# Designing a nanobody against ENPP4

The target is human ENPP4 (UniProt Q9Y6X5): LPPKLLLVSFDGFRADYLKNYEFPHLQNFIKEGVLVEHVKNVFITKTFPNHYSIVTGLYEESHGIVANSMYDAVTKKHFSDSNDKDPFWWNEAVPIWVTNQLQENRSSAAAMWPGTDVPIHDTISSYFMNYNSSVSFEERLNNITMWLNNSNPPVTFATLYWEEPDASGHKYGPEDKENMSRVLKKIDDLIGDLVQRLKMLGLWENLNVIITSDHGMTQCSQDRLINLDSCIDHSYYTLIDLSPVAAILPKINRTEVYNKLKNCSPHMNVYLKEDIPNRFYYQHNDRIQPIILVADEGWTIVLNESSQKLGDHGYDNSLPSMHPFLAAHGPAFHKGYKHSTINIVDIYPMMCHILGLKPHPNNGTFGHTKCLLVDQWCI

The starting nanobody, numbered sequentially rather than by an antibody scheme: EVQLVESGGGLVQPGGSLRLSCAASGFTFDDYAMSWVRQAPGKGLEWVADIYQDGSEKDYVDSVKGRFTISRDNAKKSLYLQMNSLRAEDTAVYYCAKEGYDIFTGYSFDYRGQGTLVTVSS

Backbone model:
């Protein structure tokens, strides 16, 4: 039988939630599988870029999904909720579900993973759901398990995306223990439902399952605002993205805009594109704007002196609060093994190995994940 | 499509009571926290109260604590606000809101109804 893999993301699941809250179902999953305690994600630490990095193994500058809001000056296109299905945005890389389903006698399935309802290189996931946040986890799970069980050619790679705990992290902030405990308990129950459904359908013993996330969450406050309007008139720039990484397209001389911004706040770094730190791997793509503003952790860039969010993400990817975790179970994985850290781009070559796929050129390092796998000798 | 229909407003004297209702459709009601927000004449929107998906947690703006009670009936897909000891400053159009998630921009309030007018005056 061909190897099978289910990749699951719970958006905004900060790595240290595992230590700070109770997860009986997830802990049982980990006990019989593997845990990576911290996954160092890519900058910026936003949803679309990091989900695409998982499935391509590429930094954002290389795969072209550089933020949740983007502008391409050559084509005059804006990436937004009304234009995110344009293949133009996604075609700078080949995600693993495309490579998988082009193999003889294989197909791919997707329940809401970013990009899976887009025809990338003229190829869309063999089975997919159009993105709709109102569709329940149960319905997403029903579709994925139906496709894993009943498809010809068989589904060998499947993805499942869920919006929590990201939504609640934004609403309450990660420091609200009462509300976050309730939210995280529900997520643990969903993980229990997932495992139970796979067992009931006879899939559990021969399916590899990865449970991971794209980023964490940090606490914000009305006391930590950076009011951009106090530093620069709107007429001098076009705002492509606002917080915590603002993307600034100057309408006047770039140096003039930079000079108006550079002393705006001690809690914000202002970069000309060529001066963005090399460690971000966030420079060499036309969709990265000429000036970016990077707020310090927990600070919010605003235009009109208020923010409704108590938690946010998008900050420097060196911050532990921005890091998710990875857990995995299945025939490819050891049982009871814990590993401290990998890079999020390392997940792609590991998945390719599990599925027997030749990876496209990427930024991941197979050696970083080989200790998770039973068929590898970990020295 | 999300639909939220508010009712139960009216004219009431200070110290009086009203009970607002919101009928929800077009989404899986049990999966979302719900809120009441209000807009006084010439003012911006003010969050009033919210209630967790299963009804287990409730929170209120300080000005209404002890006077207002939010509740929900998931079987009927309905949200309620019991308003007691009403004051002139409670005069506003009250809106029911679905708390929303936008994968592009994050957390938001989604309110789409006409609202229901509450007028507190002698």
């Amino acid at each position: 039988l061909p190897p099978k893999l289910l990749l699951v993301s719970f958006d905004g699941f900060r790595a240290d939630y595992l230590k700070n809250y109770e997860f009986p179902h997830l802990q049982n999953f980990i006990k019989e599988g593997v845990l990576v305690e911290h996954v160092k994600n890519v900058f910026i630490t936003k949803t679309f870029p990091n989900h695409y990095s998982i499935v391509t193994g590429l930094y954002e500058e290389s795969h072209g999904i550089v933020a949740n809001s983007m502008y391409d000056a050559v084509t005059k296109k804006h990436f937004s909720d009304s234009n995110d299905k344009d293949p133009f945005w996604w075609n700078e890389a080949v995600p693993i579900w495309v490579t998988n389903q082009l193999q003889e006698n294989r197909s791919s399935a997707a329940a809401m993973w970013p990009g899976t309802d887009v025809p990338i290189h003229d190829t869309i996931s063999s089975y997919f759901m159009n993105y709709n946040s109102s569709v329940s986890f149960e319905e997403r799970l029903n579709n994925i398990t139906m496709w894993l069980n009943n498809s010809n050619p068989p589904v060998t790679f499947a993805t499942l995306y869920w919006e929590e705990p990201d939504a609640s992290g934004h609403k309450y902030g990660p420091e609200d223990k009462e509300n976050m405990s309730r939210v995280l308990k529900k997520i643990d129950d969903l993980i229990g439902d997932l495992v139970q459904r796979l067992k009931m359908l006879g899939l559990w013993e021969n399916l590899n399952v990865i449970i991971t996330s794209d980023h964490g969450m940090t606490q914000c406050s009305q006391d930590r605002l950076i009011n951009l309007d106090s530093c620069i008139d709107h007429s001098y720039y076009t705002l492509i993205d606002l917080s915590p990484v603002a993307a600034i397209l100057p309408k006047i001389n770039r140096t003039e805009v930079y000079n108006k911004l550079k002393n705006c706040s001690p809690h914000m770094n202002v970069y000309l594109k060529e001066d963005i730190p090399n460690r971000f791997y966030y420079q060499h793509n036309d969709r990265i704007q000429p000036i970016i503003l990077v707020a310090d952790e927990g600070w919010t860039i605003v235009l009109n002196e208020s923010s409704q969010k108590l938690g946010d993400h998008g900050y420097d990817n060196s911050l532990p609060s921005m890091h998710p975790f990875l857990a995995a179970h299945g025939p490819a994985f050891h049982k009871g093994y814990k590993h401290s850290t990998i890079n999020i781009v390392d997940i792609y070559p590991m998945m390719c190995h599990i599925l027997g796929l030749k990876p496209h050129p990427n930024n991941g390092t197979f050696g970083h994940t080989k200790c998770l796998l039973v068929d590898q000798w970990c020295i | 499509e999300v639909q939220l229909v508010e009712s139960g407003g009216g004219l009431v004297q200070p110290g009086g009571s009203l009970r607002l209702s919101c009928a929800a459709s077009g989404f899986t009601f049990d999966d979302y926290a719900m809120s009441w927000v209000r807009q006084a004449p010439g003012k911006g929107l003010e969050w009033v109260a919210d209630i967790y998906q299963d009804g287990s947690e409730k929170d209120y703006v300080d000005s209404v604590k002890g006077r207002f009670t939010i509740s929900r009936d998931n079987a009927k897909k309905s949200l309620y606000l019991q308003m007691n000891s009403l004051r002139a400053e409670d005069t506003a159009v009250y809106y029911c809101a679905k708390e929303g998630y936008d994968i592009f921009t994050g957390y938001s309030f989604d309110y789409r109804g006409q609202g229901t007018l509450v007028t507190v005056s002698s």

Every structure and outcome here comes from computational prediction, not from an experiment.

## Round 1

What happens when the binder's CDR3 loop changes from phenylalanine 104 to asparagine?

Prediction: The mutant ranks as poorly as the start, which remains the working design. Neither is placed reliably on the target, so there are no contacts to interpret.

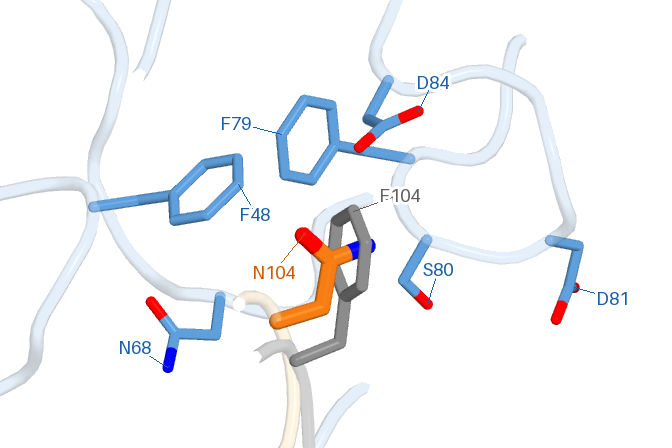
Phenylalanine 104 to asparagine, with the old side chain gray, the new one orange and target residues, including Phe48 and Asp81, blue. The close-ups each come from a single predicted structure, whose polar contacts are dashed; the discussion ignores those that don't recur across predictions.

## Round 2

What about alanine 33 to tryptophan, tyrosine 52 to lysine and phenylalanine 104 to leucine?

Prediction: The ranking stays just as low, and nothing is kept. Even with a mutation in each CDR, the binder's position remains uncertain.

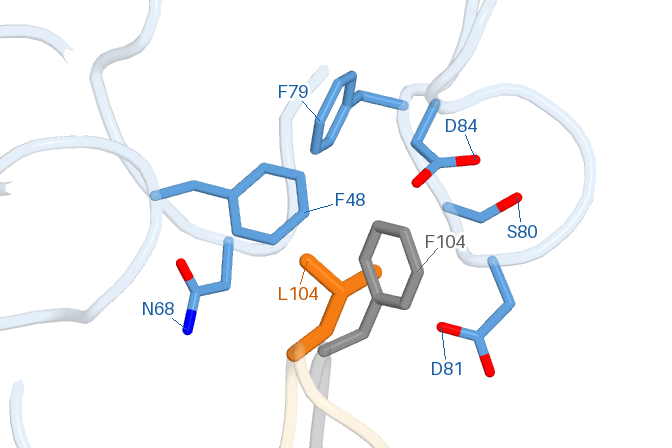
Phenylalanine 104 to leucine, with target Phe48, Asn68 and Phe79.

## Round 3

How does alanine 33 to tyrosine fare with phenylalanine 104 to leucine?

Prediction: It ranks no higher, so the start stays. An aromatic ring in CDR1 and a smaller hydrophobic residue in CDR3 still yield no dependable complex.

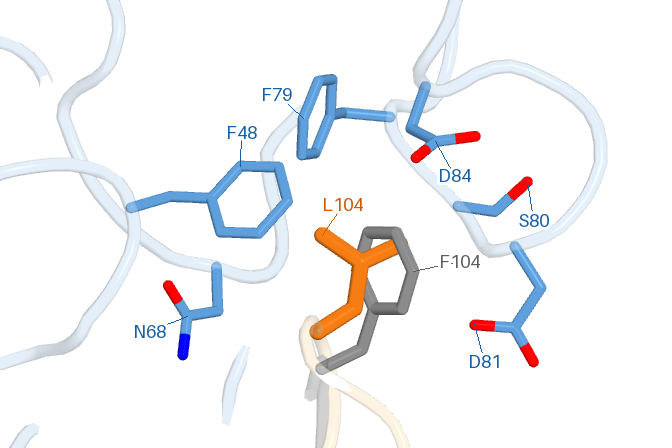
Phenylalanine 104 to leucine, with target Ser80, Asp81 and Asp84.

## Round 4

What follows from isoleucine 103 to tyrosine with phenylalanine 104 to leucine?

Prediction: The pair ranks higher and becomes the working design. CDR3 now has a defined site. Binder Tyr103 nestles among target Phe48, Pro114, Tyr131 and Tyr161, with a hydrogen bond to Lys85 and a backbone hydrogen bond to Tyr131. Binder Leu104 lies against target Phe48, Asn68, Phe79, Ser80, Asp81 and Asp84, making a backbone hydrogen bond to Asn68.

A ring at 103 plausibly suits this aromatic pocket, although the tyrosine is not tested here without the leucine.

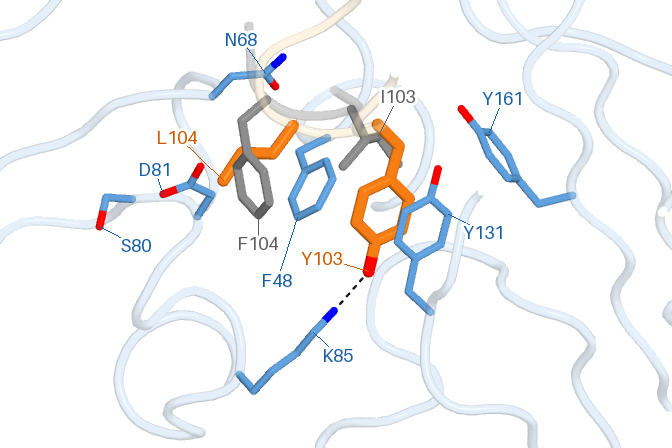
Isoleucine 103 to tyrosine and phenylalanine 104 to leucine, with target Phe48, Asn68, Lys85 and Tyr131.

## Round 5

What do tyrosine 103 to tryptophan and serine 108 to proline do?

Prediction: They are predicted to destabilize the complex and are dropped. The binder loses its defined placement. Its Ser108 has no lasting target contact, but proline could constrain the loop, or the larger ring could disturb the pocket; this round cannot tell which.

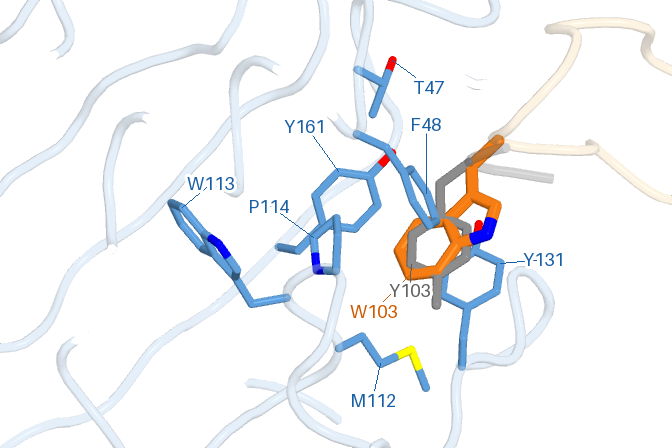
Tyrosine 103 to tryptophan, with target Phe48, Trp113 and Tyr161.

## Round 6

How do tyrosine 101 to isoleucine and tyrosine 103 to phenylalanine compare with the working design?

Prediction: They rank far lower and are discarded. In the working design, Tyr101 hydrogen-bonds to target Asp11 and Asp166, and binder Tyr103 to target Lys85. Neither replacement has a hydroxyl to make those bonds, which may help explain why no reliable complex emerges.

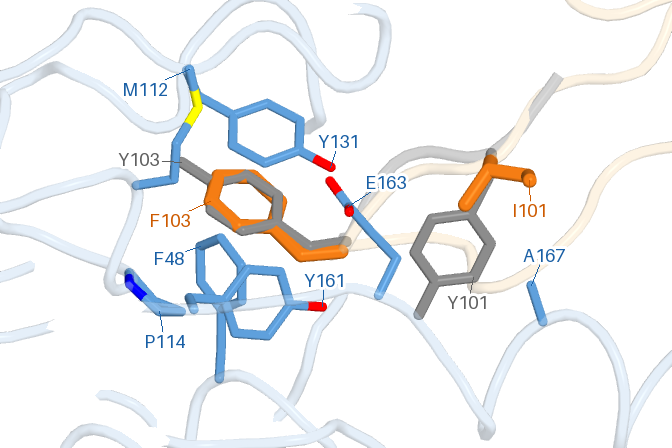
Tyrosine 101 to isoleucine and tyrosine 103 to phenylalanine, with target Phe48, Tyr131, Glu163 and Ala167.

## Round 7

What comes of tyrosine 52 to lysine, glycine 100 to serine and tyrosine 103 to tryptophan?

Prediction: This set ranks higher and is carried forward. Binder Trp103 gives up the tyrosine's hydrogen bonds but keeps its packing partners and also reaches target Met112 and Trp113. Binder Lys52 and Ser100 make no persistent contacts, though they could act indirectly, so the credit cannot be divided. Since tryptophan can fit, proline becomes the likelier culprit in round 5.

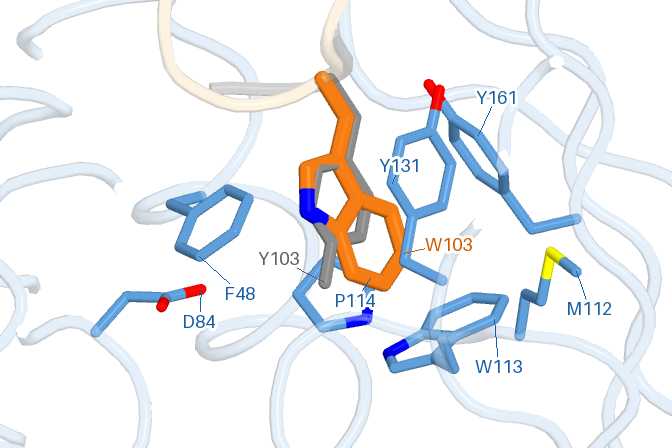
Tyrosine 103 to tryptophan, with target Met112, Trp113 and Pro114.

## Round 8

What is the effect of tryptophan 103 to isoleucine alone?

Prediction: It is predicted to destabilize the complex greatly, so tryptophan stays. Without the broad ring against target Phe48, Met112, Trp113 and their neighbors, the placement becomes uncertain. This version of the binder appears to depend on filling that pocket.

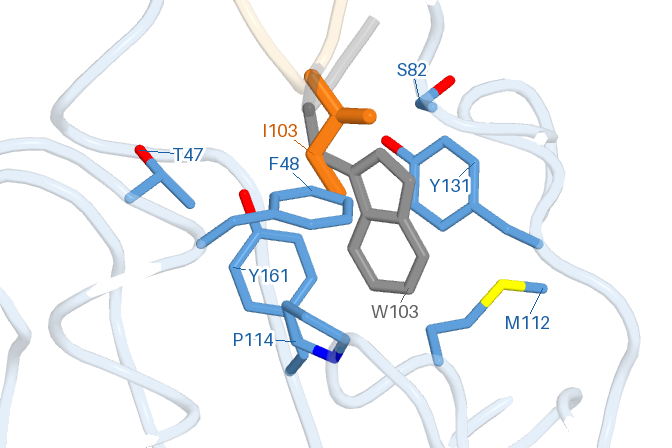
Tryptophan 103 to isoleucine, with target Phe48, Met112 and Tyr131.

## Round 9

What if tryptophan 103 to isoleucine comes with tyrosine 32 to serine, lysine 52 to tyrosine, aspartate 59 to tyrosine and tyrosine 107 to tryptophan?

Prediction: The combination ranks slightly higher and is adopted. Binder Ile103 retains only target Phe48, Tyr131 and Tyr161. In CDR2, position 59 trades salt bridges with target Arg182 and Lys186 for packing against Tyr172, Asn179, Arg182 and Val183. Binder Trp107 extends beyond target His170 and Lys171 to Ala167, Gln308 and Lys309, while binder Ser32 and Tyr52 make little or no contact.

Binder Asp50 also gains a hydrogen bond to target Tyr172, and binder Glu57 a salt bridge to target Arg182. Wider contact with this helical surface may offset the smaller residue at 103.

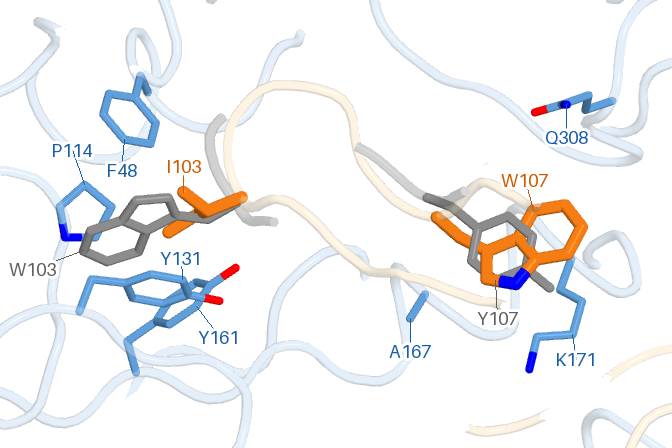
Tryptophan 103 to isoleucine and tyrosine 107 to tryptophan, with target Phe48, Tyr131, Lys171 and Gln308.

## Round 10

Where do aspartate 50 to glutamate, isoleucine 103 to asparagine, serine 108 to tyrosine and phenylalanine 109 to asparagine leave the design?

Prediction: It ranks far lower, and the set is dropped. Binder Asn103 touches the same aromatic residues as isoleucine, but burying a polar amide there is probably costly. Binder Glu50 and Asn109 keep their positions' polar bonds yet lose packing against target Tyr172 and Gln308, respectively. Any of these changes could contribute.

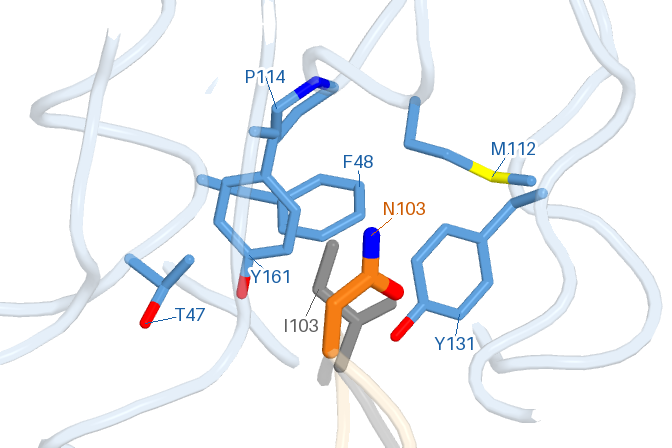
Isoleucine 103 to asparagine, with target Phe48, Tyr131 and Tyr161.

## Round 11

What results from serine 32 to tyrosine, alanine 33 to serine, aspartate 102 to asparagine, tryptophan 107 to tyrosine and tyrosine 111 to histidine?

Prediction: Together they are predicted to stabilize the complex slightly, and all are kept. Binder Asp102 sits near the similarly charged target Asp81, whereas neutral Asn102 hydrogen-bonds to it. Relief of that repulsion may outweigh the reduced reach of binder Tyr107, which touches only target Ala167 and Lys171. The other mutated positions make no sustained contact.

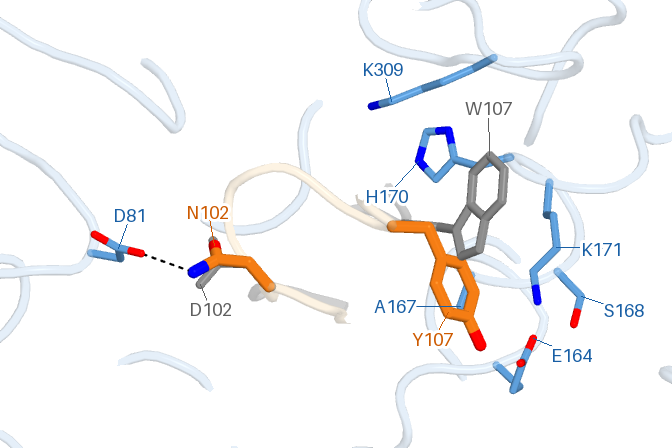
Tryptophan 107 to tyrosine and aspartate 102 to asparagine, with target Asp81, Ala167 and Lys171.

## Round 12

How does the design respond to tyrosine 59 to tryptophan, asparagine 102 to serine, leucine 104 to tryptophan and tyrosine 107 to aspartate?

Prediction: The mutant ranks far lower, leaving the working design unchanged. No trustworthy arrangement remains. The tryptophans may crowd sites that binder Tyr59 and Leu104 already fill, and aspartate removes a ring from target Ala167 and Lys171, but no single cause is isolated.

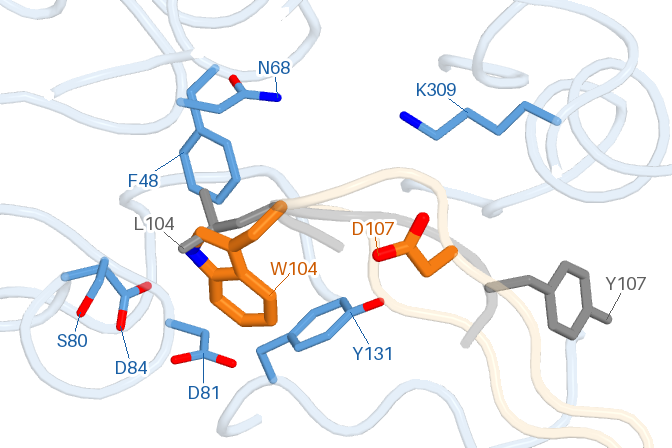
Leucine 104 to tryptophan and tyrosine 107 to aspartate, with target Phe48, Asp81 and Lys309.

## Round 13

What about serine 33 to alanine, tyrosine 52 to tryptophan and tyrosine 107 to phenylalanine?

Prediction: The ranking is essentially unchanged, and the working design stays. Binder position 52 still leans on target Lys186, but its hydrogen bond moves from that residue to Tyr172. Binder Phe107 keeps target Lys171 and loses Ala167, while position 33 remains out of contact. These small exchanges seem to balance.

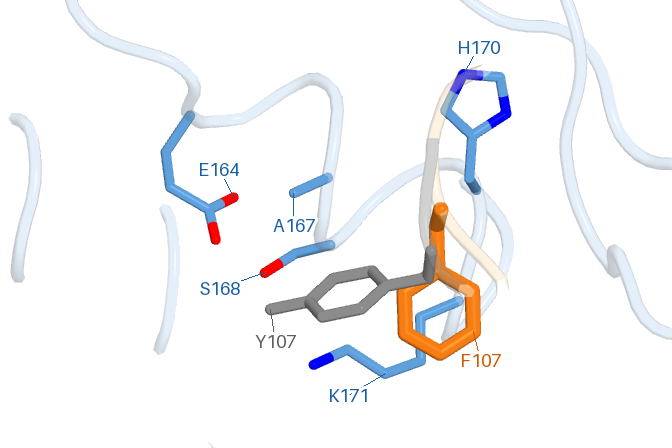
Tyrosine 107 to phenylalanine, with target Ala167, His170 and Lys171.

## Round 14

What happens with serine 33 to alanine, glycine 106 to aspartate and histidine 111 to tyrosine?

Prediction: A large destabilization of the complex is predicted, so none is kept. Binder Asp106 forms a salt bridge with target Lys309 and touches His170, but brings its negative charge close to target Asp166 and Asp312. Binder Glu57 and Lys58 also lose their bonds to target Arg182. Since positions 33 and 111 make no steady contact, repulsion or lost glycine flexibility at 106 is the likeliest explanation.

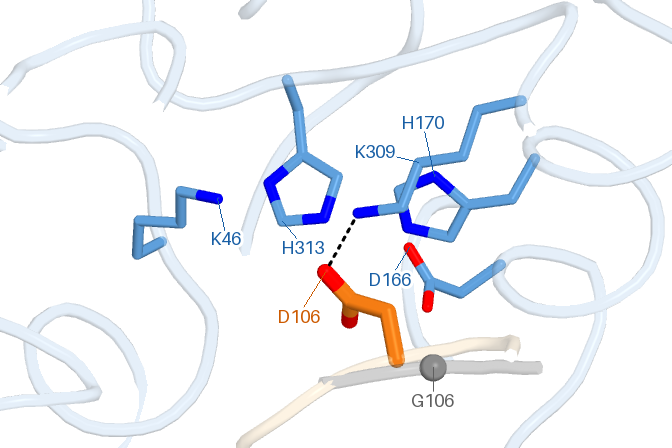
Glycine 106 to aspartate, with target Asp166, His170 and Lys309.

## Round 15

What follows from serine 33 to alanine, tyrosine 52 to tryptophan, isoleucine 103 to tyrosine, leucine 104 to lysine and tyrosine 107 to phenylalanine?

Prediction: The result ranks higher and becomes the working design. Binder Tyr103 regains target Pro114 and the hydrogen bonds to Lys85 and Tyr131. Binder Lys104 preserves most of leucine's packing, including target Phe48 and Phe79, and adds a salt bridge to Asp81, although binder Asn102 loses its hydrogen bond there.

The other three mutations are neutral together in round 13, which points to 103 and 104 without separating them. Lysine's long hydrocarbon stem and positive tip plausibly suit a patch that is both aromatic and acidic.

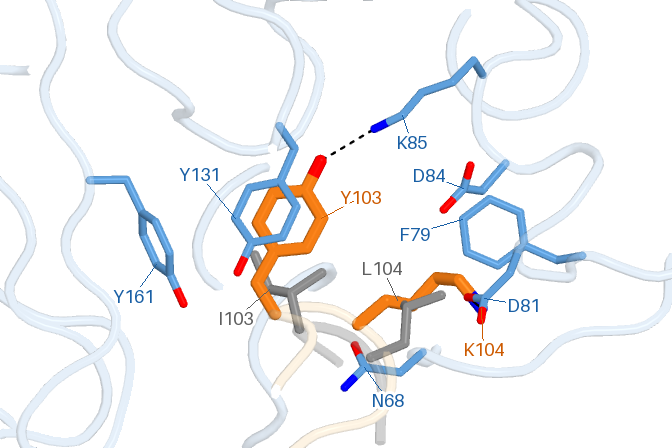
Leucine 104 to lysine and isoleucine 103 to tyrosine, with target Phe79, Asp81, Lys85 and Tyr131.

## Round 16

How do glutamate 99 to tyrosine and tyrosine 103 to serine fare?

Prediction: They rank far lower and are set aside. The binder no longer docks convincingly. One mutation removes a salt bridge to target Lys171 and the other takes the ring out of the aromatic pocket; either or both could be responsible.

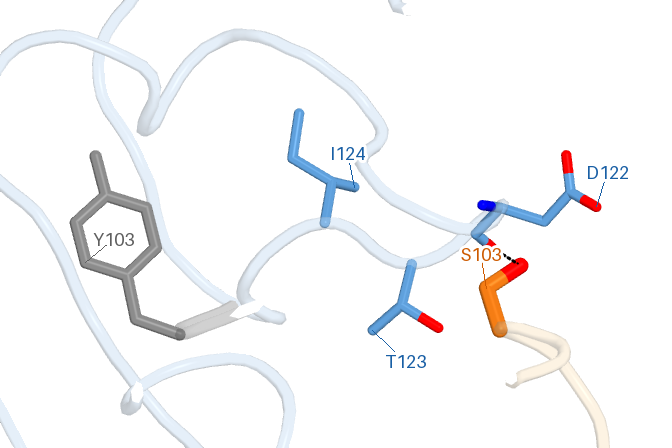
Tyrosine 103 to serine, with the old binder overlaid on the new pose and target Asp122, Thr123 and Ile124 drawn.

## Round 17

What do glutamine 53 to tyrosine and tyrosine 103 to tryptophan change?

Prediction: The pair ranks slightly lower and is not kept. Binder Trp103 again exchanges hydrogen bonds for contact with target Met112 and Trp113, while position 53 stays unengaged. Binder Trp52 loses its hydrogen bond to target Tyr172, and binder Tyr101 its packing against target Asp166, which may explain the dip.

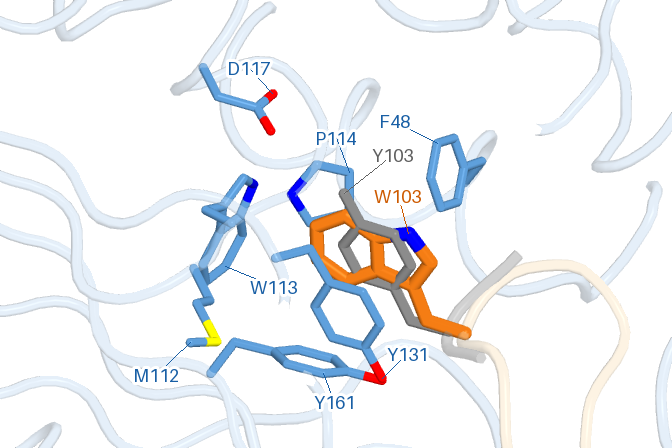
Tyrosine 103 to tryptophan, with target Met112, Trp113 and Asp117.

## Round 18

And tyrosine 103 to tryptophan by itself?

Prediction: It ranks about level, so tyrosine stays. Tryptophan's wider packing appears to compensate for the lost hydrogen bonds, while binder Lys104 gains a salt bridge to target Asp84 and loses packing against Asp81. This suggests that the previous dip involves the mutation at 53.

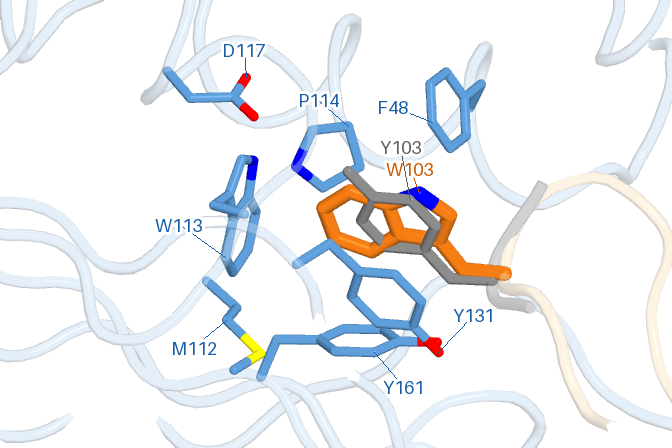
Tyrosine 103 to tryptophan, with target Phe48, Trp113 and Tyr131.

## Round 19

What comes of tyrosine 59 to tryptophan and threonine 105 to aspartate?

Prediction: They are predicted to destabilize the complex severely and are dropped. The binder's placement becomes unreliable. Its Thr105 only grazes target Asp81, where an aspartate could be repelled, and tryptophan may fit poorly between target Tyr172 and Arg182. Both rounds containing Trp59 rank far lower, but neither tests it alone.

## Which design ranks highest?

The working design from round 15 ranks far higher than the start and has a confidently predicted interface. It differs from the start by Trp52, Tyr59, Ser100, Asn102, Tyr103, Lys104, Phe107 and His111.

Its sequence is: EVQLVESGGGLVQPGGSLRLSCAASGFTFDDYAMSWVRQAPGKGLEWVADIWQDGSEKYYVDSVKGRFTISRDNAKKSLYLQMNSLRAEDTAVYYCAKESYNYKTGFSFDHRGQGTLVTVSS

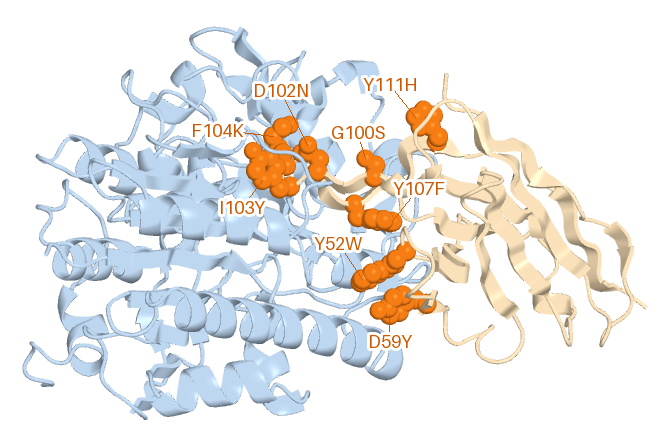
The whole final complex, with the target pale blue, the binder pale orange and side chains that differ from the start as orange spheres.

## What does this target want from a binder?

The predictions favor a large aromatic residue at binder position 103, among target Phe48, Pro114, Tyr131 and Tyr161. Tyrosine and tryptophan serve about equally, while isoleucine holds up only alongside other mutations. Nearby, the favored design sets binder Lys104 against target Asp81, keeps a neutral residue at 102 and uses binder Tyr101 to hydrogen-bond to target Asp166.

On the target's helical surface, the predictions favor aromatic packing from binder positions 52, 59 and 107, supported by complementary charges. Binder Asp50 and Glu99 pair with target Lys171, binder Glu57 with target Arg182 and Lys186, and binder framework Lys65 with target Asp176 and Glu178.

The predictions disfavor small polar residues at binder position 103 and aspartate at 102, 105 or 106, close to the target's own acidic residues. Proline at 108, tryptophan at 59 or 104, and the loss of Glu99 or Tyr101 also appear only in lower-ranking designs. These cautions rest on combined mutations, so they are less certain than the comparisons made at 103 alone.